# Designing a minibinder against CbpM

The target is the chaperone modulatory protein CbpM from Gammaproteobacteria.

Target sequence: MATIIMCNVQELCRAICISEHCLTEIVAYGIVKPEGESVTDWVFTDQDVALIKKAVRLQRDLELDWLATALAVSLLEQIDHLHADNLYLKQRLKRLESAHIHVL

Starting binder sequence: MSKKGKKGKKKEIRKKLEELARKAAEAEAEIIKLAIRLAAEGDEDEELLEEYERKVEEFMELKEEAIKLLREVLS

All structures and outcomes below are computed predictions, and none has been tested experimentally.

## Design 1

The starting binder, the first reference, receives A21L, K63W and V73I. A21 sits against target L67, A68 and L71, K63 against target L75, and V73 against target L62. Predicted affinity is much lower, and no reliable binding pose emerges. Each replacement is larger, so crowding is plausible, though no single change can be blamed.

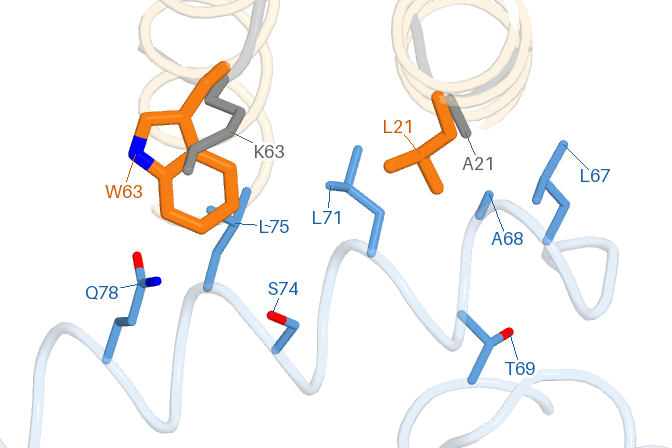
K63W and A21L overlaid on the reference pose near target L67, A68, L71 and L75, with old side chains gray, new ones orange and target residues blue. Only one of the repeated predictions is pictured each time, with dashes for its possible hydrogen bonds; the text counts only contacts that most of the models share.

## Design 2

The changes are R14D, E18L and A66M. R14 contacts target E63 and L64, and A66 grazes target L71 and L75. E18 touches target L64, D65 and A68 and hydrogen-bonds to the D65 backbone. The set is expected to reduce affinity sharply, leaving the pose uncertain. Leucine cannot make that side-chain hydrogen bond, and D14 may repel target E63.

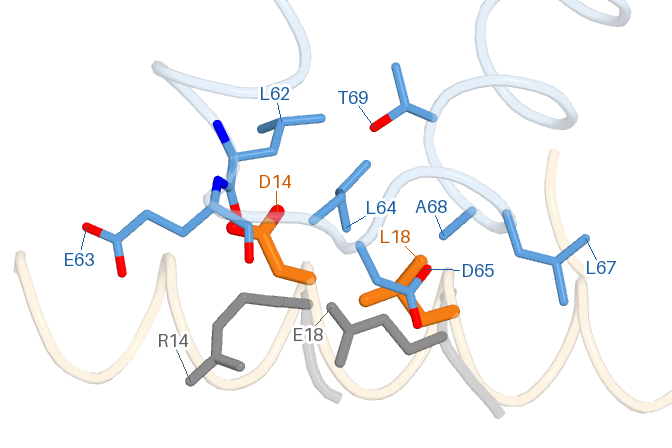
E18L and R14D overlaid on the reference pose near target E63, L64 and D65.

## Design 3

K10I, E18R and V73F replace the hydrogen-bond partners of the target D61 and D65 backbones, respectively, and the valine beside target L62. Predicted affinity falls steeply, with no dependable pose. Arginine should complement target D65 in charge, but its length, the bulk of F73 or the loss of the K10 bond may outweigh that.

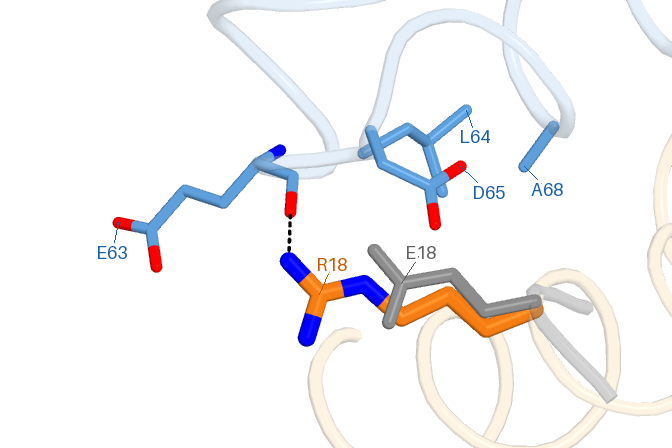
E18R with target E63, L64, D65 and A68.

## Design 4

V73A shortens the helix 2 side chain that rests on target L62. Predicted affinity is higher, and this design becomes the reference. A73 only brushes L62, so extra contact here does not explain the gain. Removing the branched side chain may let the helix settle more comfortably.

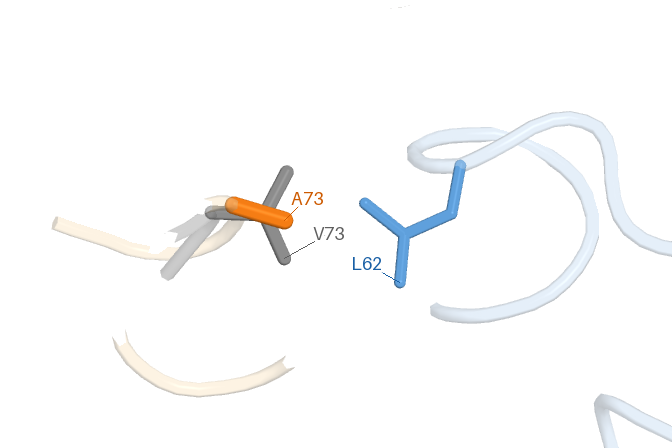
V73A with target L62.

## Design 5

A25P alters a helix 1 residue lying against target L67. This change is expected to reduce affinity greatly, and the binder has no well-defined placement. Proline lacks a backbone amide hydrogen and probably distorts the helix where it meets the target.

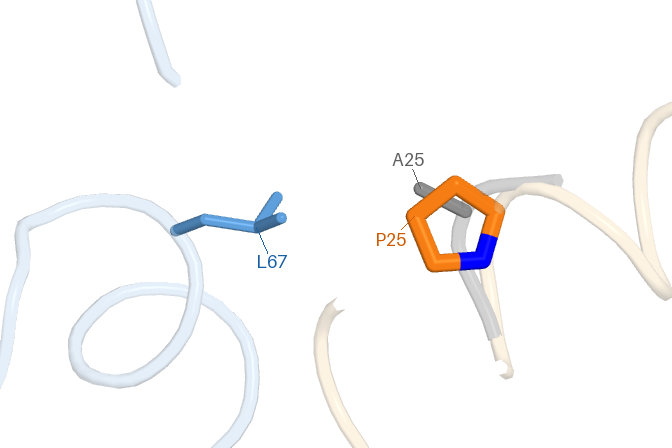
A25P with target L67.

## Design 6

A27V enlarges a helix 1 residue that has no stable target contact. Predicted affinity is essentially unchanged, so the reference stays. Valine makes no lasting contact either, which probably explains the indifference.

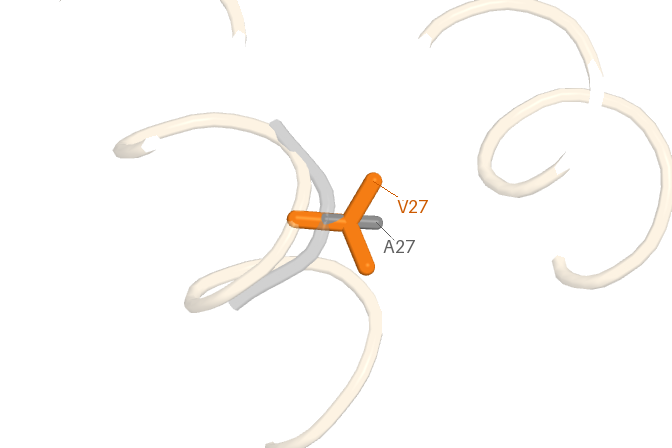
A27V, with no target residue close enough to show.

## Design 7

A21E, A66S, I67N and A73E are combined. A21 meets target L67, A68 and L71, and I67 meets target L75 and I79. A66 lightly touches target L71 and L75, as A73 does target L62. Predicted affinity is far lower, without a credible pose. Placing polar and charged groups against this largely nonpolar surface probably costs hydration with little in return.

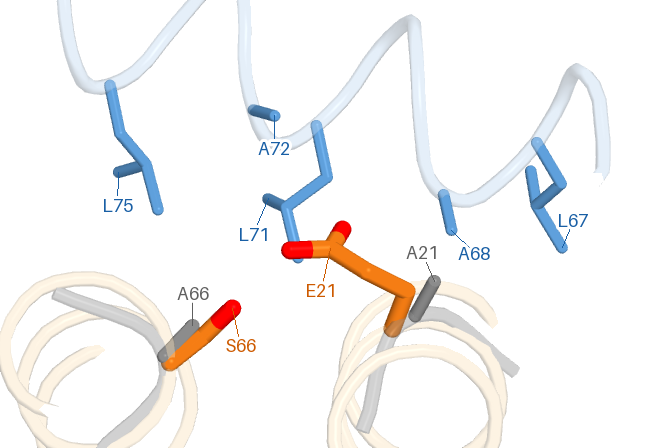
A21E and A66S overlaid on the reference pose near target L67, A68, L71 and L75.

## Design 8

E18L is tested alone. The glutamate touches target D65 and A68 and hydrogen-bonds to the D65 backbone, while lying near that residue's like charge. A large drop in affinity is predicted, and the pose is unresolved. Leucine removes the repulsion but also the hydrogen-bonding group, suggesting that the polar contact matters more.

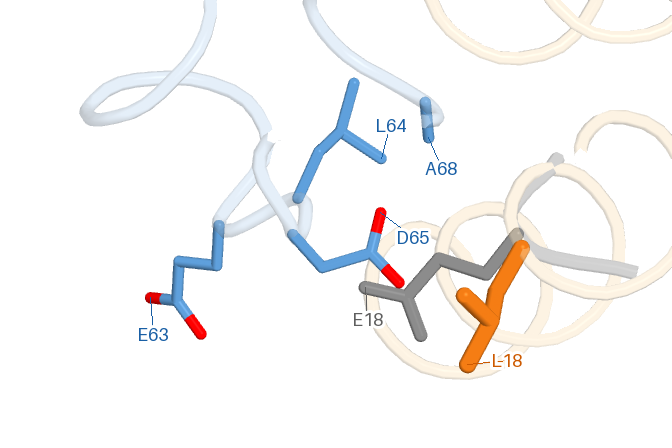
E18L overlaid on the reference pose near target L64, D65 and A68.

## Design 9

This design carries K10R, A66T, L70V and A73S. K10 bonds to the target D61 backbone, and L70 lies on target A72 and L75. A66 skims target L71 and L75, and A73 skims target L62. Together they are expected to reduce affinity substantially, and no convincing complex forms. Valine has less reach than leucine, and both it and threonine favor helices less than the residues they replace, so packing and helix stability may suffer.

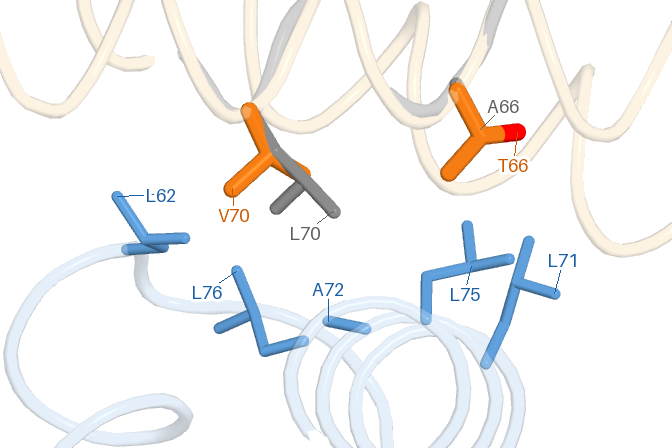
L70V and A66T overlaid on the reference pose near target L71, A72 and L75.

## Design 10

E18K, K63D and L70N replace the partner of the target D65 backbone, a lysine lying on target L75, and the leucine covering target A72 and L75. Predicted affinity is markedly lower, with the binding mode undetermined. D63 and N70 probably cover these nonpolar residues poorly, and the effect of K18 cannot be separated.

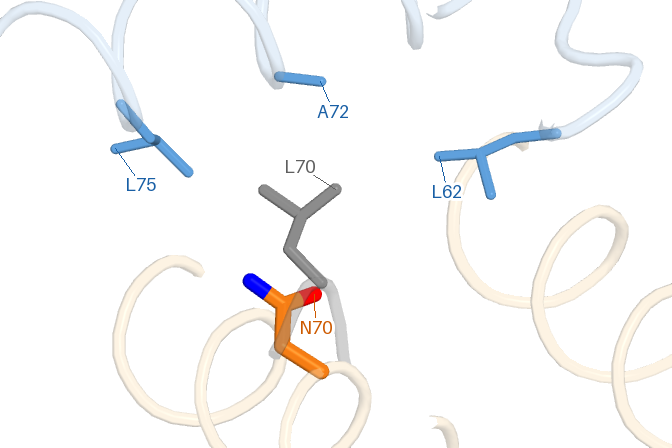
L70N overlaid on the reference pose near target L62, A72 and L75.

## Design 11

The changes are K9R, E18N and A24V. K9 and A24 make no persistent target contact, while E18 bonds to the backbone of target D65 despite their like charges. The combination is expected to enhance affinity and becomes the reference.

N18 keeps the hydrogen bond without the repulsion, although it no longer packs against target A68. V24 gains a nonpolar contact with target L71, and R9 remains unengaged. The neutral amide and the added packing are both plausible contributors, but neither is tested alone.

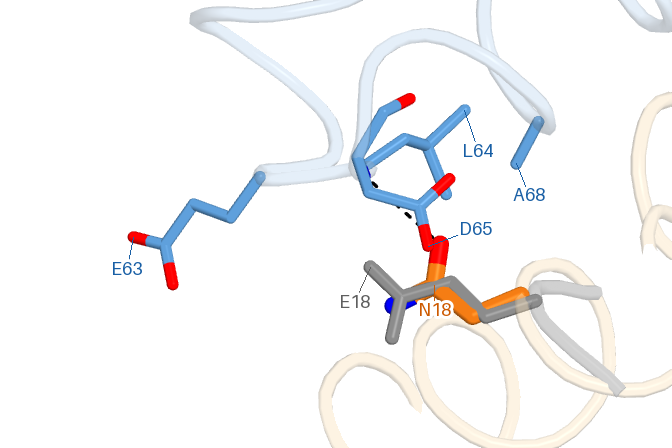
E18N with target E63, L64, D65 and A68.

## Design 12

L49I swaps isomers at a helix 2 position with no consistent target contact. Predicted affinity stays about level, and the change is not kept. I49 also stays clear of the target, so little effect is unsurprising.

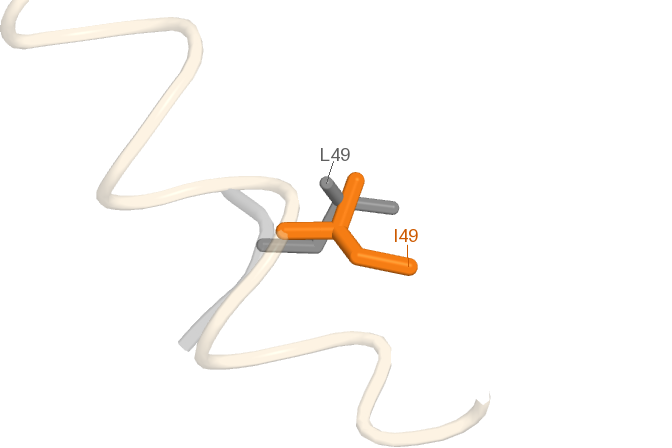
L49I, with no target residue in range.

## Design 13

N18K, A66L, I67M and A73V are introduced. N18 bonds to the target D65 backbone, and A66 just reaches target L71 and L75. I67 contacts target L75 and I79, and A73 now rests on target L62. Predicted affinity is much lower, and the pose cannot be trusted. A73V undoes an earlier gain, while the longer K18 and L66 may fit poorly.

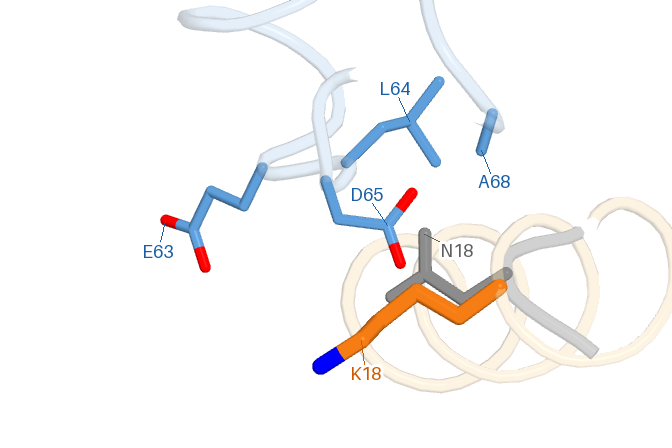
N18K overlaid on the reference pose near target L64, D65 and A68.

## Design 14

A21I, R22F, K63Q and A73D are made together. A21 nestles among target L67, A68 and L71, and R22 forms a salt bridge with target D65. K63 and A73 touch target L75 and L62, respectively. The changes are expected to reduce affinity severely, with no clear docking arrangement. Phenylalanine cannot keep the salt bridge, I21 may be too bulky, and D73 brings charge to a nonpolar contact.

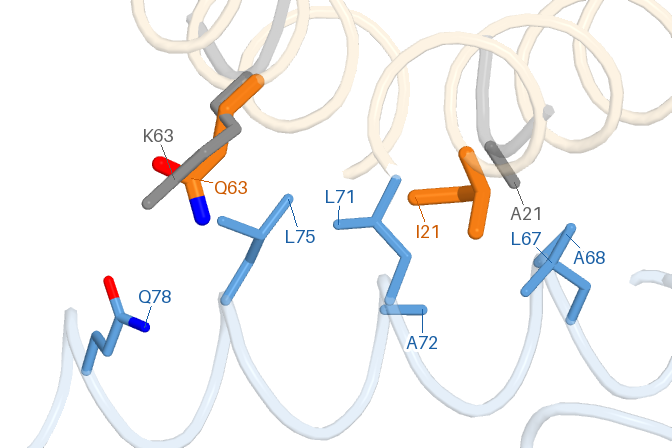
K63Q and A21I overlaid on the reference pose near target L67, A68, L71 and L75.

## Design 15

The changes are G8E, R14G, K15E and D43Y. Of the original residues, only R14 steadily contacts the target, at E63. Predicted affinity is higher, making this design the reference.

G14 lightly touches target L62 and L64, while E8, E15 and Y43 have no stable contacts. N18 gains packing against target L64, but K10 loses its bond to target D61 and L74 its contact with target L58. Removing the arginine may let the target loop sit differently, though these mixed contacts do not clearly explain the gain.

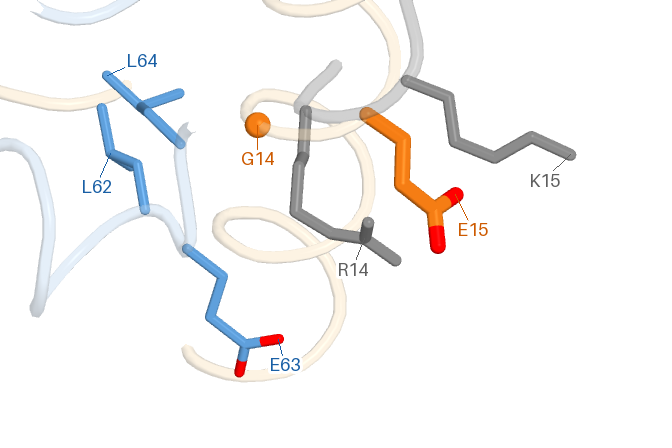
R14G and K15E with target L62, E63 and L64.

## Design 16

K11Y, N18Y, K63I and L74V are combined. K11 grazes target E63, and N18 contacts target L64 and D65, bonding to the latter's backbone. K63 and L74 lie against target L75 and L76, respectively. Predicted affinity drops considerably, and no reliable pose is found. Tyrosine may be too large to reproduce the N18 bond, and V74 too short to reach target L76.

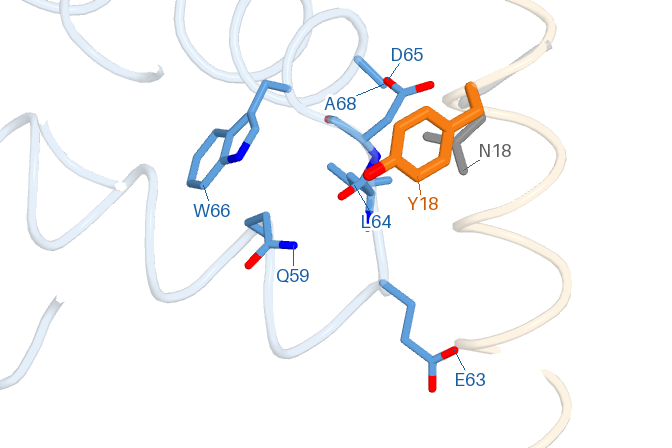
N18Y overlaid on the reference pose near target E63, L64, D65 and W66.

## Design 17

N18H, K63M and L70I alter the partner of the target D65 backbone, the lysine on target L75, and the leucine on target A72 and L75. These changes are expected to reduce affinity strongly, leaving the binder's position uncertain. Histidine can hydrogen-bond and the other replacements are nonpolar, so shape may be the problem, though the responsible change is unknown.

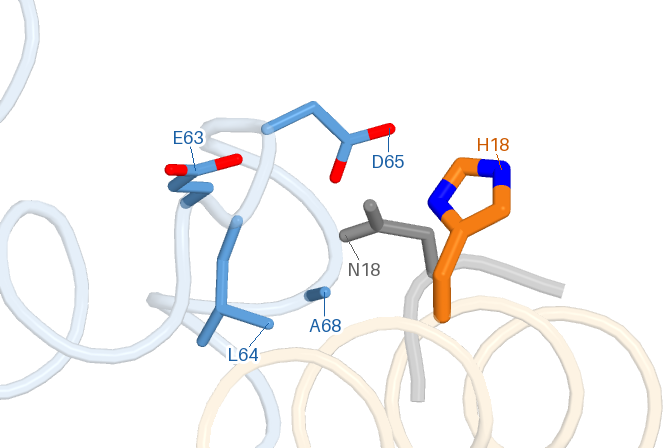
N18H overlaid on the reference pose near target L64, D65 and A68.

## What the predictions favor

Design 15 is the best overall, with a confidently modelled interface and far higher predicted affinity than the starting binder. It carries G8E, K9R, R14G, K15E, E18N, A24V, D43Y and V73A.

Final binder sequence: MSKKGKKERKKEIGEKLNELARKVAEAEAEIIKLAIRLAAEGYEDEELLEEYERKVEEFMELKEEAIKLLREALS

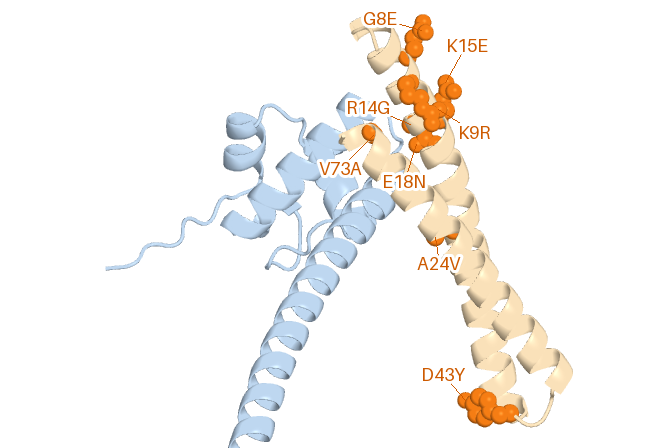
The final complex, with the target pale blue, the binder pale orange and side chains that differ from the start as orange spheres.

The predictions favor closely fitted, mostly nonpolar packing from both binder helices. On helix 1, L17 covers target L64, while small residues A21, V24 and A25 meet the patch of target L67, A68 and L71. On helix 2, K63, I67, L70 and L74 cover target A72, L75, L76 and I79, the lysine presumably using its hydrocarbon stem. Target L62 is met by K10 and by position 73, where alanine is preferred to valine.

At the target loop, the predictions favor a compact hydrogen-bonding side chain at binder position 18. Asparagine reaches the target D65 backbone without glutamate's like charge.

The clearest changes to avoid are leucine at binder position 18 and proline at 25, each sharply unfavorable alone. Larger residues at 21, 66 and 73, and new polar groups on the nonpolar face, also appear unfavorable, although that evidence comes from combined changes.